Client: How does the starting design sit on its target, an RloB domain-containing protein from Oceanobacillus?

Target: MRKTTPIIHMYIEAKQNQMNTEKEYFGALNRTLENIRIEFVPSFQELRKKVKEADKKKNRPLYKNDAFVAILDGDIDYNNKDISIQARSREIEQISNLDRVKIYLSNRCFENWIVLHYQRFSKFTDQRTSFPIPDYAKTKAWYRESREFLLSNQETAIKNSLSLRKEVYRNNQISRYAVEELPAFQSKELIIEILELNPITYLDLLIKLLREKNEKR

Starting minibinder: GMTREEKLEKVVSLLKYVLKRAGDVYNILSNENSDKGDMELAAIYTEEIILTSQRIIKILEEIL

Consultant: Every structure and outcome here is computed, not measured. The binder's first helix lies against a target loop bearing Asp77, Asn79 and Asn80. Its second helix follows the target from Asn80 past Ile83, Ala87, Arg90 and Glu91 to Gln94. Around the turn between the helices, binder Asp35 and Asp38 form salt bridges with target Arg48.

Client: Each trial mutates the best design so far, the parent. Is complex formation favoured by K10E, in the first helix?

Consultant: Disfavoured, the predictions say. Lysine and glutamate both only graze target Asn79, so the contacts don't explain it.

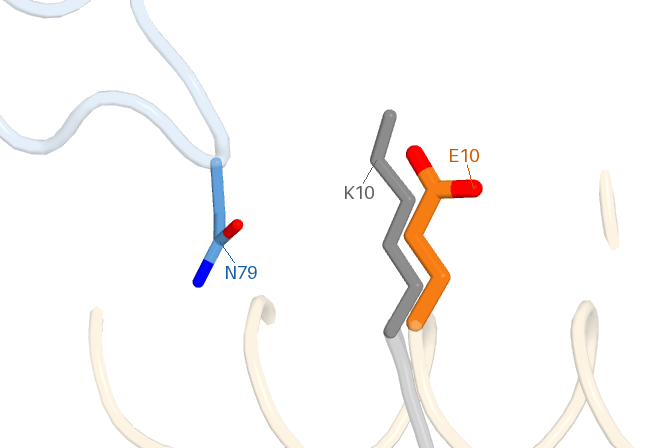
K10E beside target Asn79, with the old side chain gray, the new one orange and target residues blue. Only one of the repeated predictions is pictured each time, with dashes for its possible hydrogen bonds; only those that persist from model to model count as bonds in the text.

Client: How do you rate E40Q, in the second helix?

Consultant: Predicted to be very harmful. Binder Glu40 hydrogen-bonds to target Gln94. Glutamine could too, yet no reliable binding arrangement emerges, and the reason is unclear.

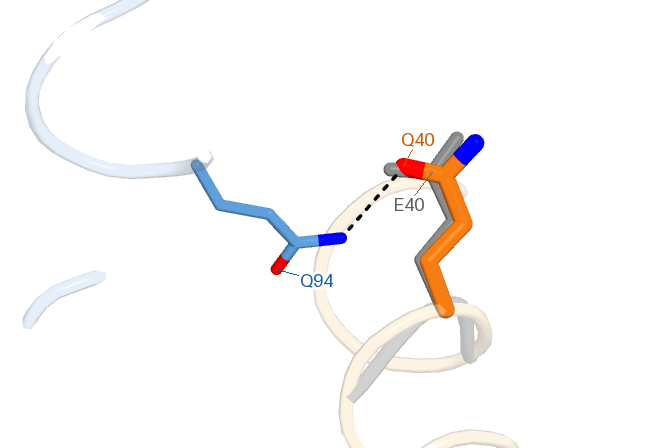
E40Q beside target Gln94.

Client: Would you expect G37E with I44G, both in the second helix, to destabilise the complex?

Consultant: Yes, severely, in the model. Binder Gly37 skims target Arg48 and Gln94, while Ile44 rests against target Ala87 and Arg90. The variant has no dependable placement. Glycine at 44 would remove that packing and loosen the helix, but either mutation could be responsible.

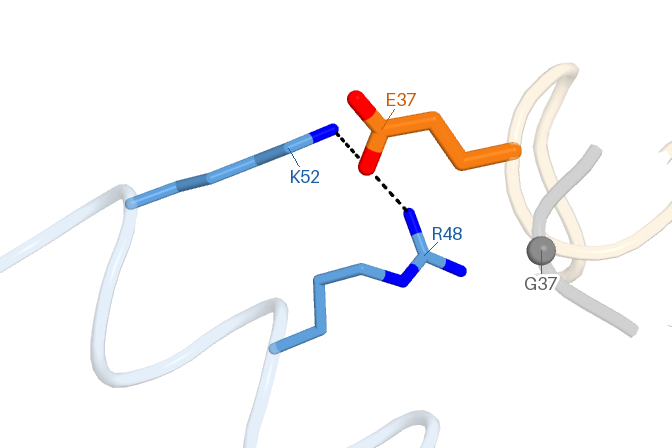
G37E with target Arg48 and Lys52.

Client: Is binding favoured by S34T in the loop with L51F in the second helix?

Consultant: Strongly disfavoured, by prediction. Binder Ser34 brushes target Gln45, and Leu51 leans on target Ile83. With both enlarged, the binder's position becomes uncertain, and the effects can't be separated.

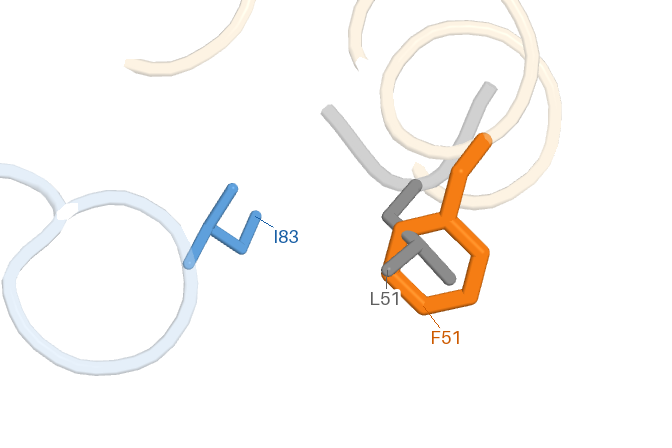
L51F beside target Ile83.

Client: How would you rate S34G?

Consultant: Most likely very harmful, as modelled. No convincing complex forms, which serine's faint contact with target Gln45 hardly explains. Serine may help shape the binder's loop.

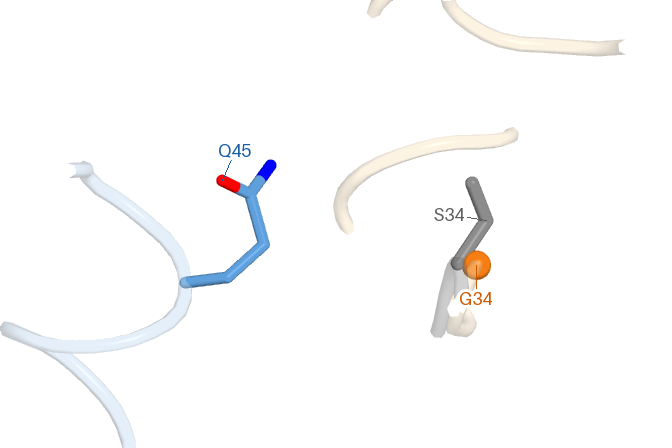
S34G beside target Gln45.

Client: Would T52I, in the second helix, destabilise the complex?

Consultant: Yes, a large loss is predicted. Binder Thr52 hydrogen-bonds to target Asn80. Isoleucine is bulkier and has no hydroxyl, which may be why the variant finds no settled position.

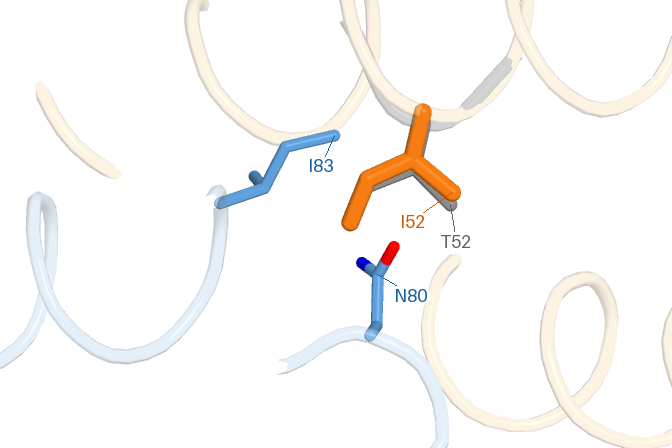
T52I laid onto the parent's pose, with target Asn80 and Ile83.

Client: Is complex formation favoured or disfavoured by K10L?

Consultant: Favoured in the predictions, so this becomes the parent. Leucine packs against target Asn79, which lysine scarcely touched; an uncharged side chain probably settles there more easily. Binder Arg55 trades its salt bridge with target Asp82 for a hydrogen bond to the backbone of Asn79, and binder Gly37's backbone bonds to target Gln94.

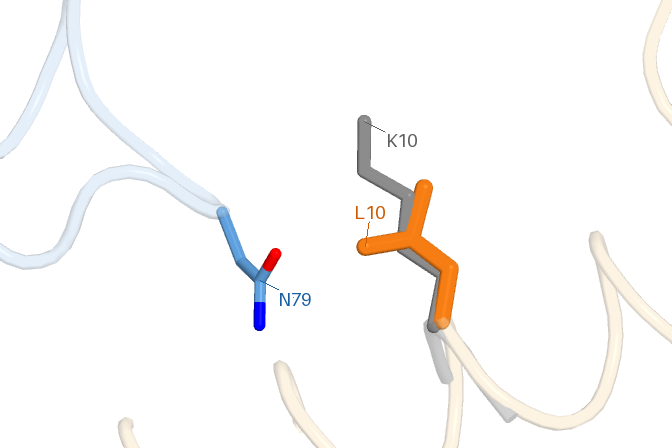
K10L beside target Asn79.

Client: How do you rate E40Q together with E48A, both in the second helix?

Consultant: Predicted to be beneficial, and both are carried forward. Binder Gln40 keeps the bond to target Gln94, though Gly37 loses its own. Glu48 pressed on target Ala87, whereas alanine only brushes it and Ile83. Binder Ser13 gains packing with target Asn79, Tyr17 with target Ser84, and Lys20 forms a salt bridge with target Asp75.

A smaller residue at 48 may let the binder seat better. E40Q alone fared badly earlier, but the parent has also changed, so the credit is uncertain.

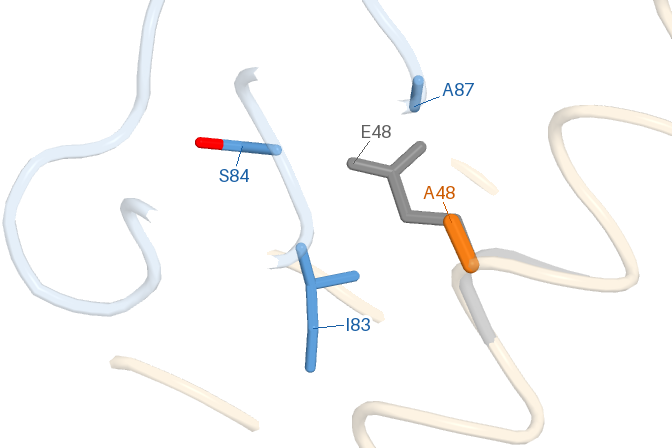
E48A with target Ile83, Ser84 and Ala87.

Client: Would you expect Q40L with E47Q, along that same helix, to destabilise the complex?

Consultant: Yes, the modelled complex is less stable. Binder Leu40 packs against target Gln94 instead of hydrogen-bonding. At binder position 47, the salt bridge to target Arg90 becomes a hydrogen bond. Losing that charge pairing is a plausible cost, though it isn't isolated.

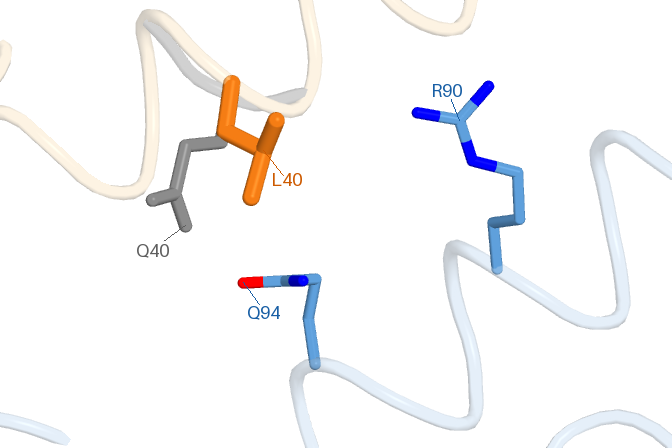
Q40L with target Arg90 and Gln94.

Client: Is binding favoured by E47M with T52I?

Consultant: Heavily disfavoured in the calculations, with no trustworthy placement. The new side chains can supply neither the salt bridge to target Arg90 nor the hydrogen bond to target Asn80. T52I was damaging alone, so this says little about methionine.

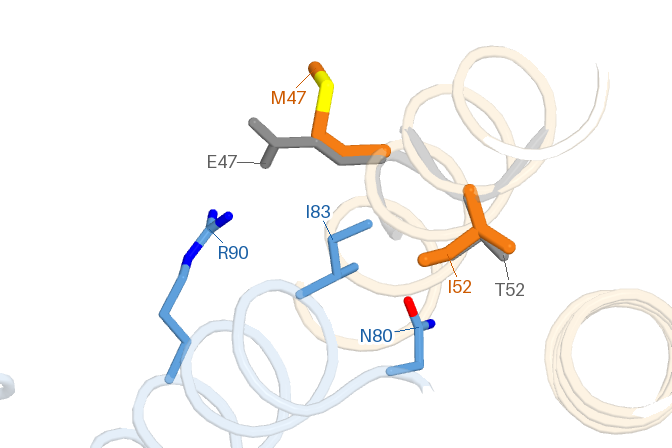
E47M and T52I laid onto the parent's pose, with target Asn80, Ile83 and Arg90.

Client: What is your rating for L41I with A48R, in the second helix?

Consultant: Very harmful, by prediction. Binder Leu41 nestles among target Phe44, Glu91 and Gln94, and Ala48 faces target Ile83 and Ala87. The variant doesn't dock convincingly. Isoleucine's branching might fit poorly, or arginine might be too long.

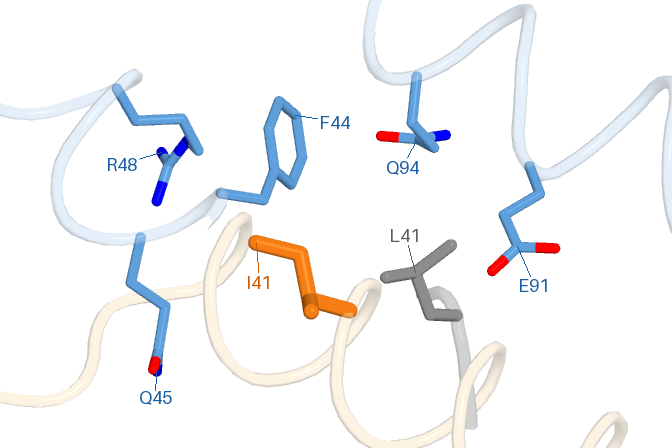
L41I with target Phe44, Gln45, Arg48, Glu91 and Gln94.

Client: Would A48F destabilise the complex?

Consultant: Yes, greatly, as computed. The binder loses any well-defined position. Alanine sits lightly against target Ile83 and Ala87, and I infer that there is too little room for an aromatic ring.

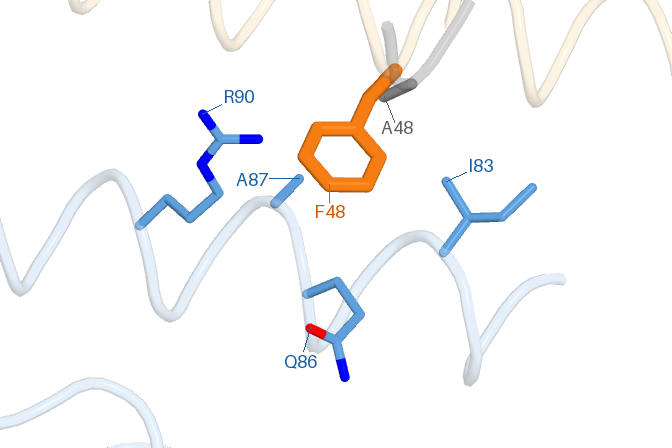
A48F with target Ile83, Gln86, Ala87 and Arg90.

Client: Is complex formation favoured by L10D?

Consultant: It is predicted to be disfavoured. Leucine's packing on target Asn79 goes, and aspartate makes no lasting contact. Binder Arg55 leaves the backbone of Asn79 for target Asp82 and Ile83. Together with the lysine and glutamate results, this suggests position 10 prefers a hydrophobic side chain.

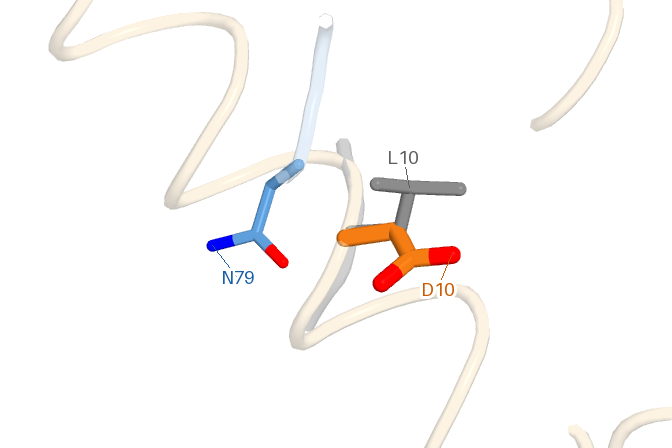
L10D beside target Asn79.

Client: How would you rate D38W, early in the second helix?

Consultant: Very harmful in the predictions. Tryptophan keeps a hydrogen bond to target Gln45 and packs against it, but forfeits the salt bridge to target Arg48. Binder Gly37 regains its bond to target Gln94, while Leu41 loses its packing with target Phe44 and Gln94. Lost charge and added bulk may both matter.

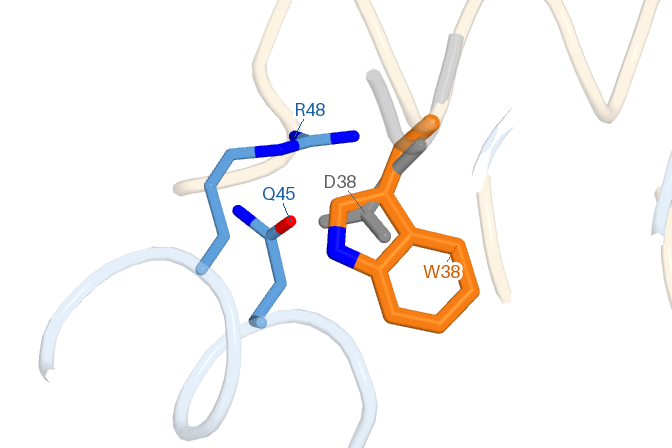
D38W with target Gln45 and Arg48.

Client: Do you expect L41F with E47K to destabilise the complex?

Consultant: Yes, the predicted stability falls. Binder Phe41 keeps leucine's partners, but Lys47 holds no steady contact where glutamate paired with target Arg90. Binder Arg21 gains a salt bridge to target Asp75, and Ile44 packs against target Glu91, without compensating. I suspect the positive charge near Arg90, though phenylalanine may contribute.

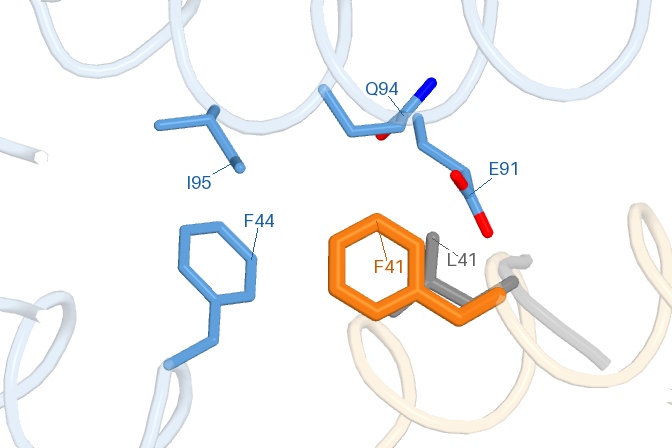
L41F with target Phe44, Glu91, Gln94 and Ile95.

Client: Is binding favoured by L14M in the first helix with R55F in the second?

Consultant: Sharply disfavoured, as modelled, and no credible arrangement appears. In the parent, binder Leu14 packs against target Asn80, and Arg55 hydrogen-bonds to Asn80 and the backbone of Asn79. Phenylalanine can't donate those bonds, but methionine's share is unknown.

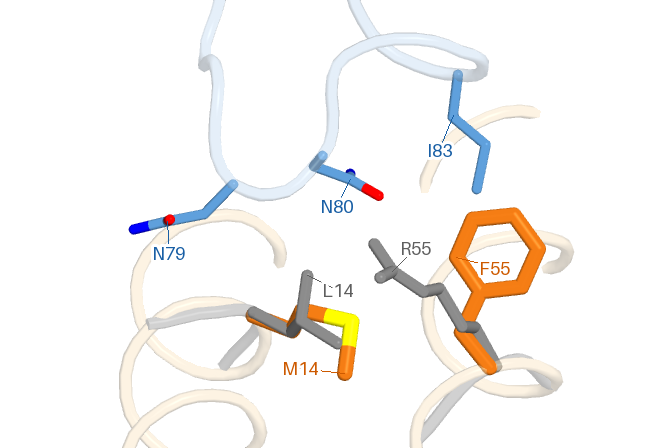
R55F and L14M laid onto the parent's pose, with target Asn79, Asn80 and Ile83.

Client: How do you rate Q40V with L51F?

Consultant: Predicted to be beneficial, and both are kept. Binder Val40 swaps the hydrogen bond to target Gln94 for packing, Phe51 takes over leucine's contact with target Ile83, and binder Asp35 picks up packing against target Gln45. Neither mutation is isolated, but evidently position 40 can do without its hydrogen bond, and phenylalanine can fit at 51 in this setting.

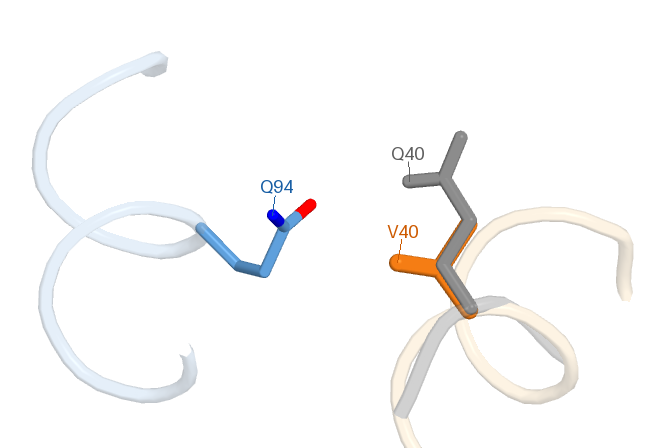
Q40V beside target Gln94.

Client: Which design is best overall?

Consultant: That one, carrying K10L, E40V, E48A and L51F relative to the start. Its predicted binding is far better, and its interface is modelled with confidence.

Final design: GMTREEKLELVVSLLKYVLKRAGDVYNILSNENSDKGDMVLAAIYTEAIIFTSQRIIKILEEIL

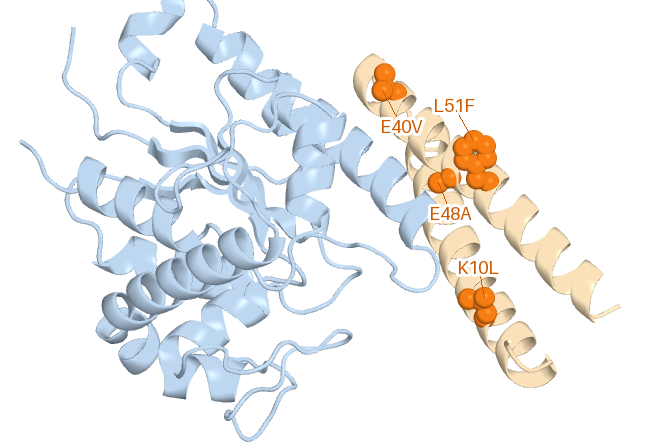
The final complex, with the target pale blue, the binder pale orange and side chains that differ from the start as orange spheres.

Client: So what does this target want from a binder?

Consultant: The predictions favour hydrogen-bonding side chains at binder positions 52 and 55, facing the target's Asn79 and Asn80 loop, with leucine at 10 packed alongside. They favour acidic residues at 38, opposite target Arg48, and at 47, opposite target Arg90, although 47 was only changed in pairs.

Along the target's helix, the best model has binder Val40, Leu41, Ile44 and Phe51 providing hydrophobic packing, with a small alanine at 48 facing target Ala87. The predictions argue against charge at 10, bulk at 38 or 48, losing the hydroxyl at 52, and replacing binder Ser34. Mutations at 40 and 51 need judging in context, since E40Q and L51F each appear in both better and worse variants.